Biochemist: The target is a PAS domain-containing protein from Bacillales, possibly just one domain of it.

Its sequence is: MNSLPLEITFIDKQGLFKYFNEMTEASEMMLVRTPSSIGRHVANCHPPKSLRKVMTVIRDLKTGIRTSESMWFKKKDQYIHLTYKAIFNKEGEFLGVLEYVQDIQHFFELPSKVKTGLSEIDFE

Our 84-residue starting minibinder is: DERFRRAYRQIERFFDRFPDNEEGRIILLLDLYSLLTADKKELEEIRVYFSLDDGGRTVRYVANFTRTGDGEISVSFSDYEDDQ

Where does it sit?

Structural biologist: Its first strand pairs with the target's backbone from K18 to E22, and its second helix lies against target F10 and Y19. Every structure and outcome here is a prediction, with no measurement behind it. Each design modifies the incumbent, the best so far, and its changes carry forward only if it takes over.

Biochemist: Binder K41 has no steady contact, while R60 lies against target I38 and hydrogen-bonds to its backbone. Does K41→L + R60→Y help or hurt?

Structural biologist: It is predicted to hurt badly. No reliable pose emerges, so blaming the loss of arginine's bond is only a guess.

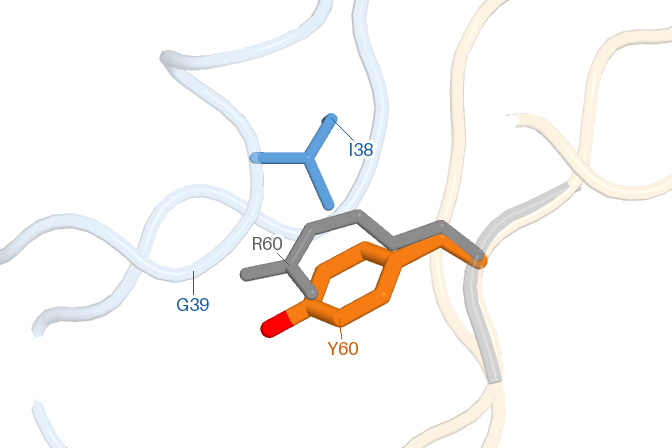
R60→Y is overlaid on the earlier pose near target I38 and G39, with the old side chain gray, the new orange and target residues blue. Each close-up shows one of several predicted models, with close polar atoms joined by dashes; a bond that most other predictions lack is treated as absent in the text.

Biochemist: In the second helix, D31 hydrogen-bonds to target N21; binder I26 and L36 lack steady contacts. Would I26→V + D31→A + L36→K compromise the hold?

Structural biologist: Unlikely; the modelled hold tightens, making this the incumbent. The pose shifts: V26 meets target F10, replacing binder E23 and I27 there, A31 grazes target Y19, and binder K36 stays free. Binder E22 gains a hydrogen bond to target N89. The reseated helix may fit better, but no single change can take credit.

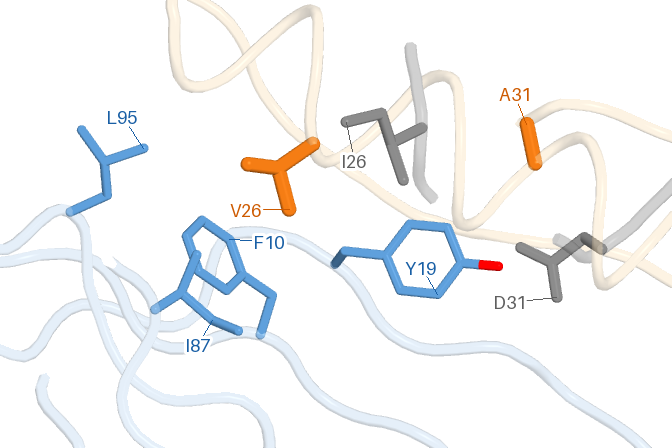
D31→A and I26→V appear with target F10 and Y19, the old binder overlaid on the new pose.

Biochemist: Binder Y33 contacts target L6 and I8, hydrogen-bonding to the former's backbone; binder F50 rests on target Y19. How does Y33→F + F50→K stack up?

Structural biologist: Far behind in predicted binding, without a dependable pose. Losing the hydroxyl, the aromatic packing at 50, or both could be responsible.

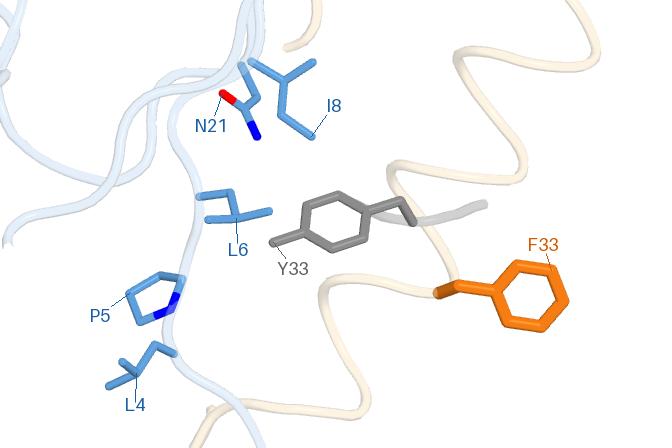
Y33→F is overlaid on the earlier pose near target L6 and I8.

Biochemist: Binder E23 forms a salt bridge with target K18, near target D12; first-strand E45 and L52 lack steady contacts. Would E23→V + E45→I + L52→V tighten or loosen the grip?

Structural biologist: Loosen it greatly, by prediction. The binder's placement becomes uncertain, so contacts cannot identify a cause.

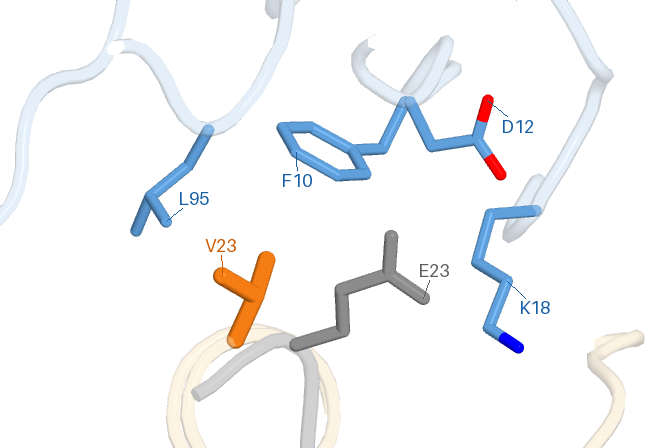
E23→V is shown with target F10, D12 and K18.

Biochemist: Binder A31 grazes target Y19, binder F50 presses against it, and loop residue D82 hydrogen-bonds to target S36. Does A31→N + F50→S + D82→N improve affinity?

Structural biologist: No, expected affinity is much poorer, with no convincing pose. Small polar groups may cover target Y19's ring poorly.

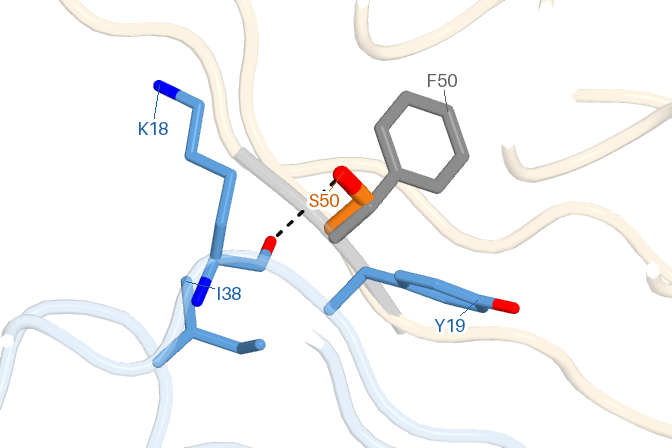
F50→S is shown with target K18 and Y19.

Biochemist: Binder E22 hydrogen-bonds to target N89, binder Y33 to target L6, and binder S51 to target K18. Does E22→M + Y33→L + S51→M favour or disfavour binding?

Structural biologist: It strongly disfavours computed binding. M22 touches target L95, L33 touches target I8, and M51 keeps the backbone pairing while reaching target I38 and G39. Greasy contacts apparently cannot replace the lost side-chain hydrogen bonds.

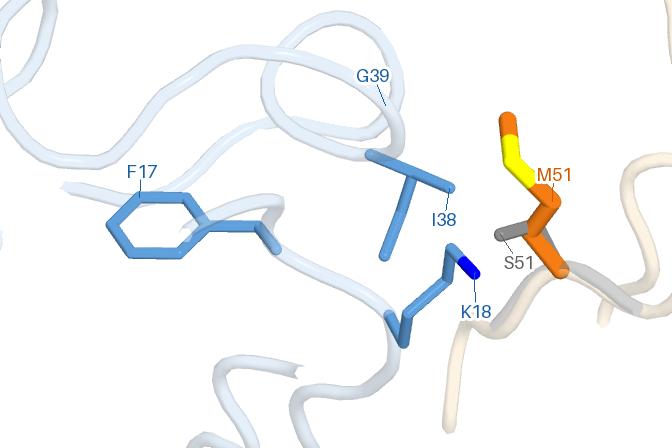
S51→M is shown with target K18, I38 and G39.

Biochemist: Binder loop residue L43 brushes target M23; second-strand R67 has no steady partner. Does L43→I + R67→T help or hurt?

Structural biologist: Neither, by prediction, so the incumbent stays. I43 still brushes target M23 and T67 remains free, suggesting both are peripheral.

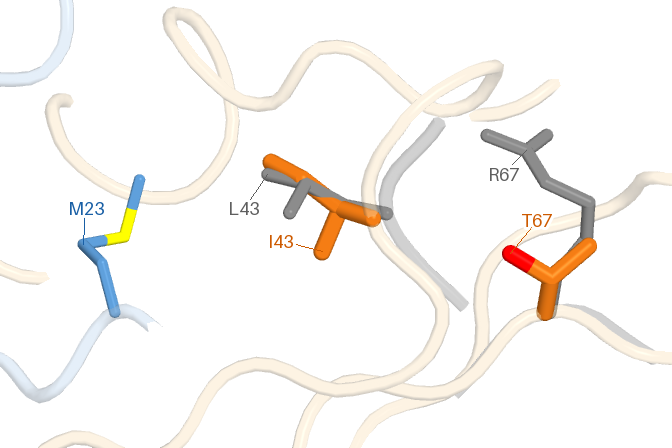
L43→I and R67→T are shown with target M23.

Biochemist: With binder E22 bonded to target N89 and binder F50 against target Y19, would E22→Q + F50→Y compromise the hold?

Structural biologist: Yes, the predicted hold is far weaker. Y50 keeps its contact, but Q22 only skims target N89 and L95, and binder V26 leaves target F10 as the pose shifts. Even conservative changes seem able to unseat the helix.

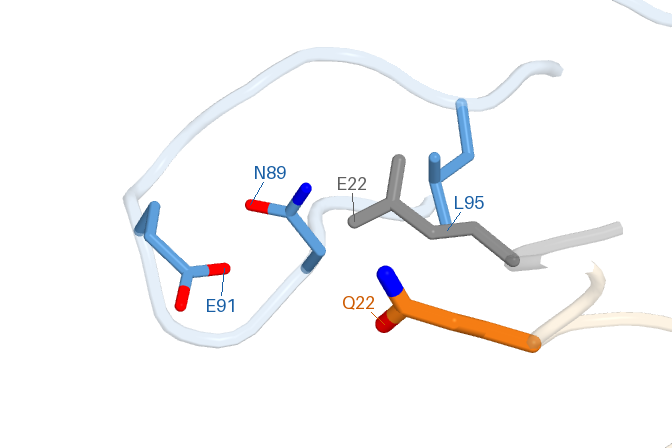
E22→Q is shown with target N89, E91 and L95.

Biochemist: Binder E22 also lies near target E91 and E93. Binder R47 makes a backbone hydrogen bond and a salt bridge with the target's own E22. How does E22→K + R47→Y compare with the incumbent?

Structural biologist: Far behind in modelled binding, with no trustworthy pose. Lysine should suit those acidic neighbours, but losing the salt bridge or the bond to target N89 may outweigh that.

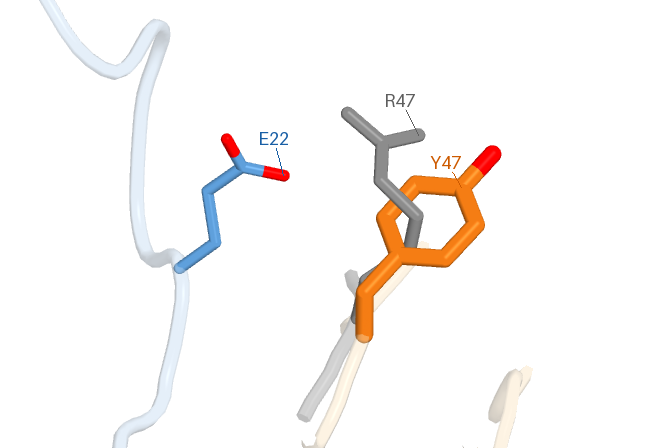
R47→Y is overlaid on the earlier pose beside target E22.

Biochemist: Starting from those same contacts, would E22→P + R47→I tighten or loosen the grip?

Structural biologist: Loosen it sharply, as computed. In a shifted pose, P22 touches target L95 without bonding to target N89, and I47 keeps only the backbone bond. Either lost polar interaction could matter, as could proline's constraint on the helix.

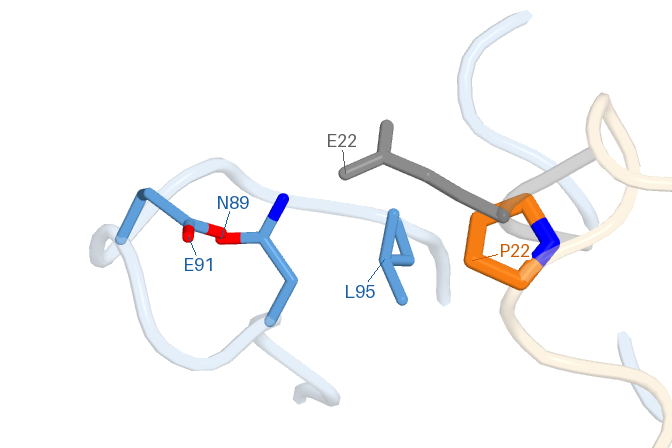
E22→P is shown with target N89, E91 and L95.

Biochemist: In this incumbent, K41 still lacks a partner and R60 still bonds to target I38. Does K41→L + R60→Y give better affinity here?

Structural biologist: Yes, better predicted affinity, and it becomes the incumbent. L41 settles against target P5, while Y60 covers target I38 without the hydrogen bond. This pair fared badly before, so the intervening changes probably positioned the binder to use these nonpolar contacts.

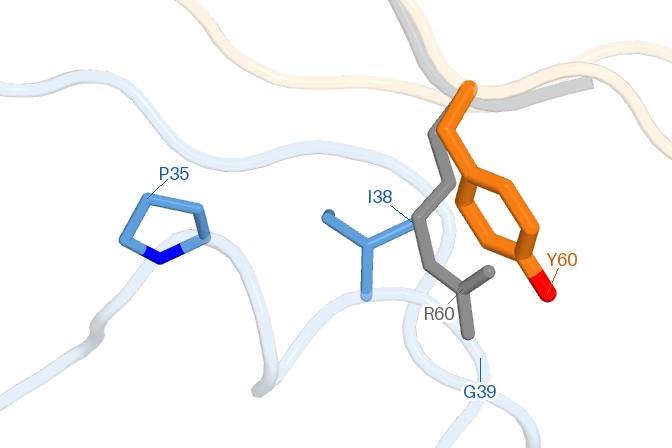
R60→Y is shown with target P35, I38 and G39.

Biochemist: Binder helix residue T37 sits against target P5 and M23. Binder L52 skims target K18, and binder D82 skims target S36 and I38. Does T37→Y + L52→V + D82→P favour or disfavour binding?

Structural biologist: It heavily disfavours predicted binding, leaving the pose unresolved. Tyrosine may be too bulky at 37, though the other changes could contribute.

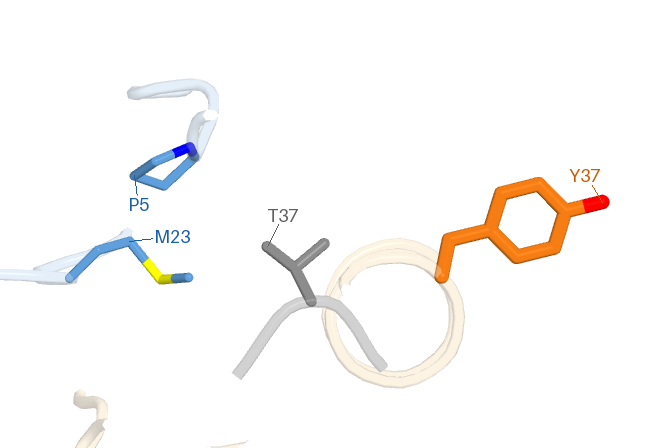
T37→Y is overlaid on the earlier pose near target P5 and M23.

Biochemist: Binder S51 bonds to target K18, and binder Y60 covers target I38. Does S51→Y + Y60→N help or hurt?

Structural biologist: It hurts greatly in the prediction. Y51 keeps the backbone pairing, bonds to target D12 and adds packing, but serine's extra bond disappears and N60 hardly reaches target I38. Those losses may outweigh the gains.

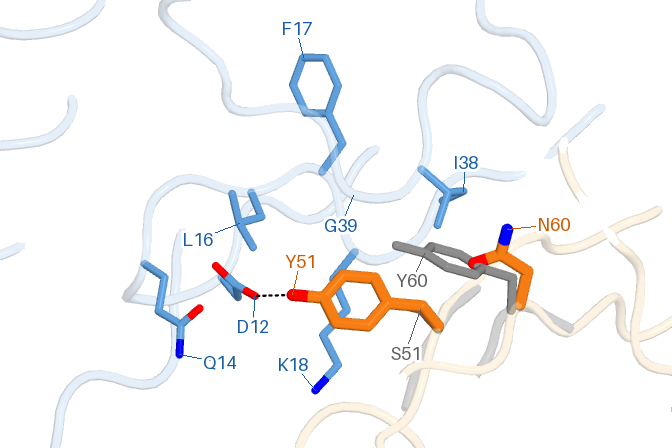
S51→Y and Y60→N are shown with target D12, K18 and I38.

Biochemist: Binder A31 grazes target Y19. On the first strand, I46 contacts target M23, and V48 contacts target Y19 and N21. Would A31→S + I46→L + V48→N compromise the hold?

Structural biologist: Yes, severely, as modelled. S31 and N48 both hydrogen-bond to target Y19 and L46 retains target M23, but the pose shifts and binder E22 loses target N89. The new bonds may not repay stripping water from polar groups.

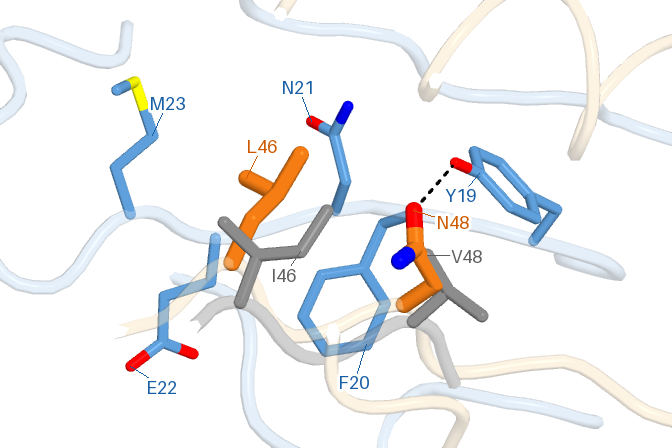
V48→N and I46→L are shown with target Y19, N21 and M23.

Biochemist: Binder T37 touches target P5 and M23; third-strand E72 has no steady contact. How does T37→Y + E72→T stack up?

Structural biologist: Far behind on computed binding. Yet Y37 keeps both contacts and bonds to the backbone of target L4 and L6, while T72 stays free. The contacts don't explain this result.

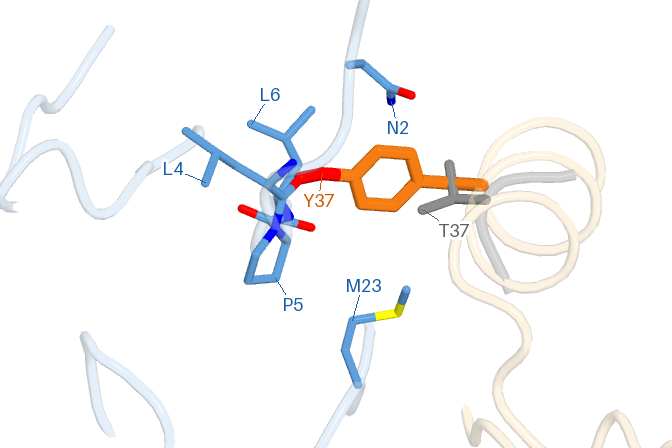
T37→Y is shown with target L4, P5, L6 and M23.

Biochemist: Binder L30 nestles against target Y19 and L98, with a backbone hydrogen bond to the former; binder Y60 covers target I38. Would L30→I + Y60→N tighten or loosen the grip?

Structural biologist: The expected grip is far looser, with no clear pose. Isoleucine's branching may fit the helix poorly, or asparagine may leave target I38 uncovered.

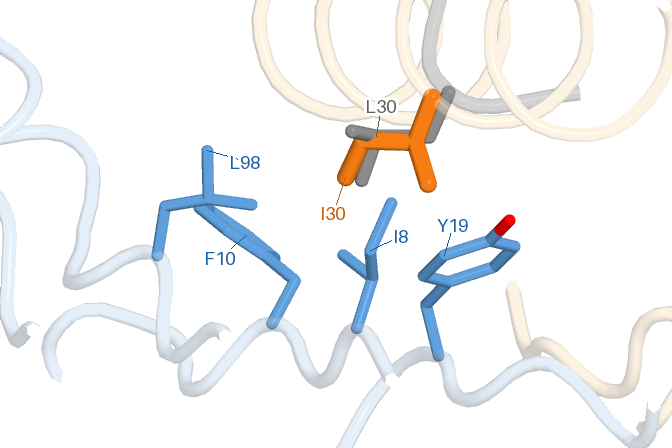
L30→I is shown with target I8, F10, Y19 and L98.

Biochemist: Binder E23 pairs with target K18 near target D12, and binder I46 contacts target M23. Does E23→V + I46→L improve affinity?

Structural biologist: No, predicted affinity is about equal, so the incumbent stays. V23 meets target F10, and L46 retains target M23. New packing and relief from charge repulsion may offset the lost salt bridge.

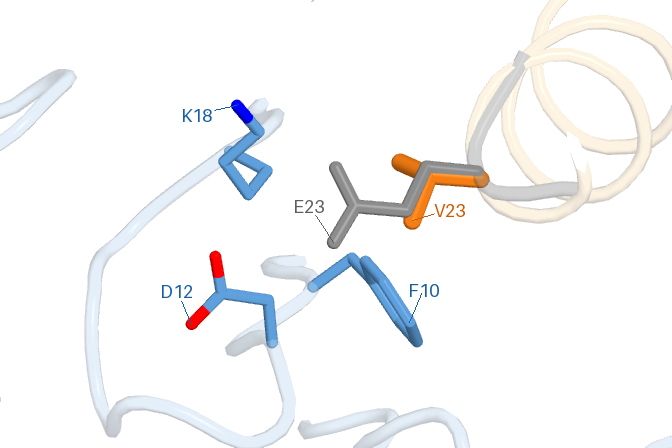
E23→V is shown with target F10, D12 and K18.

Biochemist: Which design is best overall?

Structural biologist: The one carrying I26→V + D31→A + L36→K + K41→L + R60→Y, predicted to bind far better than the start, through a confidently modelled interface.

Its sequence is: DERFRRAYRQIERFFDRFPDNEEGRVILLLALYSLKTADKLELEEIRVYFSLDDGGRTVYYVANFTRTGDGEISVSFSDYEDDQ

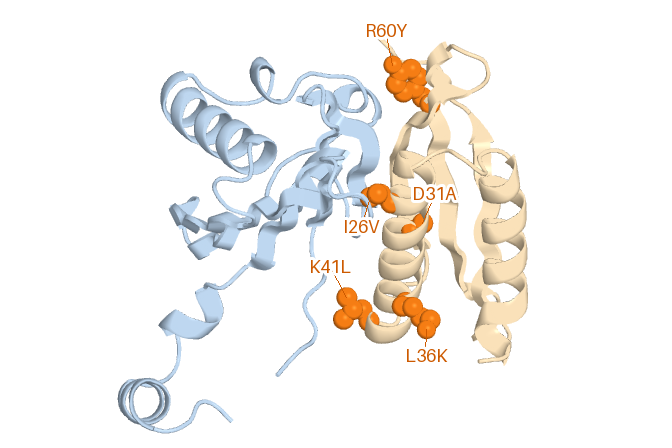
The whole final complex shows the target in pale blue and the binder in pale orange, with side chains differing from the start as orange spheres.

Biochemist: What does this target want from a binder?

Structural biologist: The predictions favour a paired strand beside a well-seated helix. Binder R47, Y49 and S51 pair with the backbone of target E22, F20 and K18, with arginine adding a salt bridge and serine a hydrogen bond. Nonpolar binder I27, L30, V48 and F50 surround target Y19, with little alanine at binder position 31.

Around that core, they favour aliphatic binder V26 and L41 against target F10 and P5, respectively, and aromatic binder Y33 and Y60 against target I8 and I38. They also favour compact T37 in the binder, and its E22 bonded to target N89 despite nearby acids. Binder positions 23, 43, 46 and 67 allow some variation.

They argue against polar replacements around target Y19, bulk at binder 37 or 51, asparagine at 60, and trading away the polar bonds at 22 and 47. Because changes came in groups, each preference is an inference, and its value can depend on how the rest of the binder sits.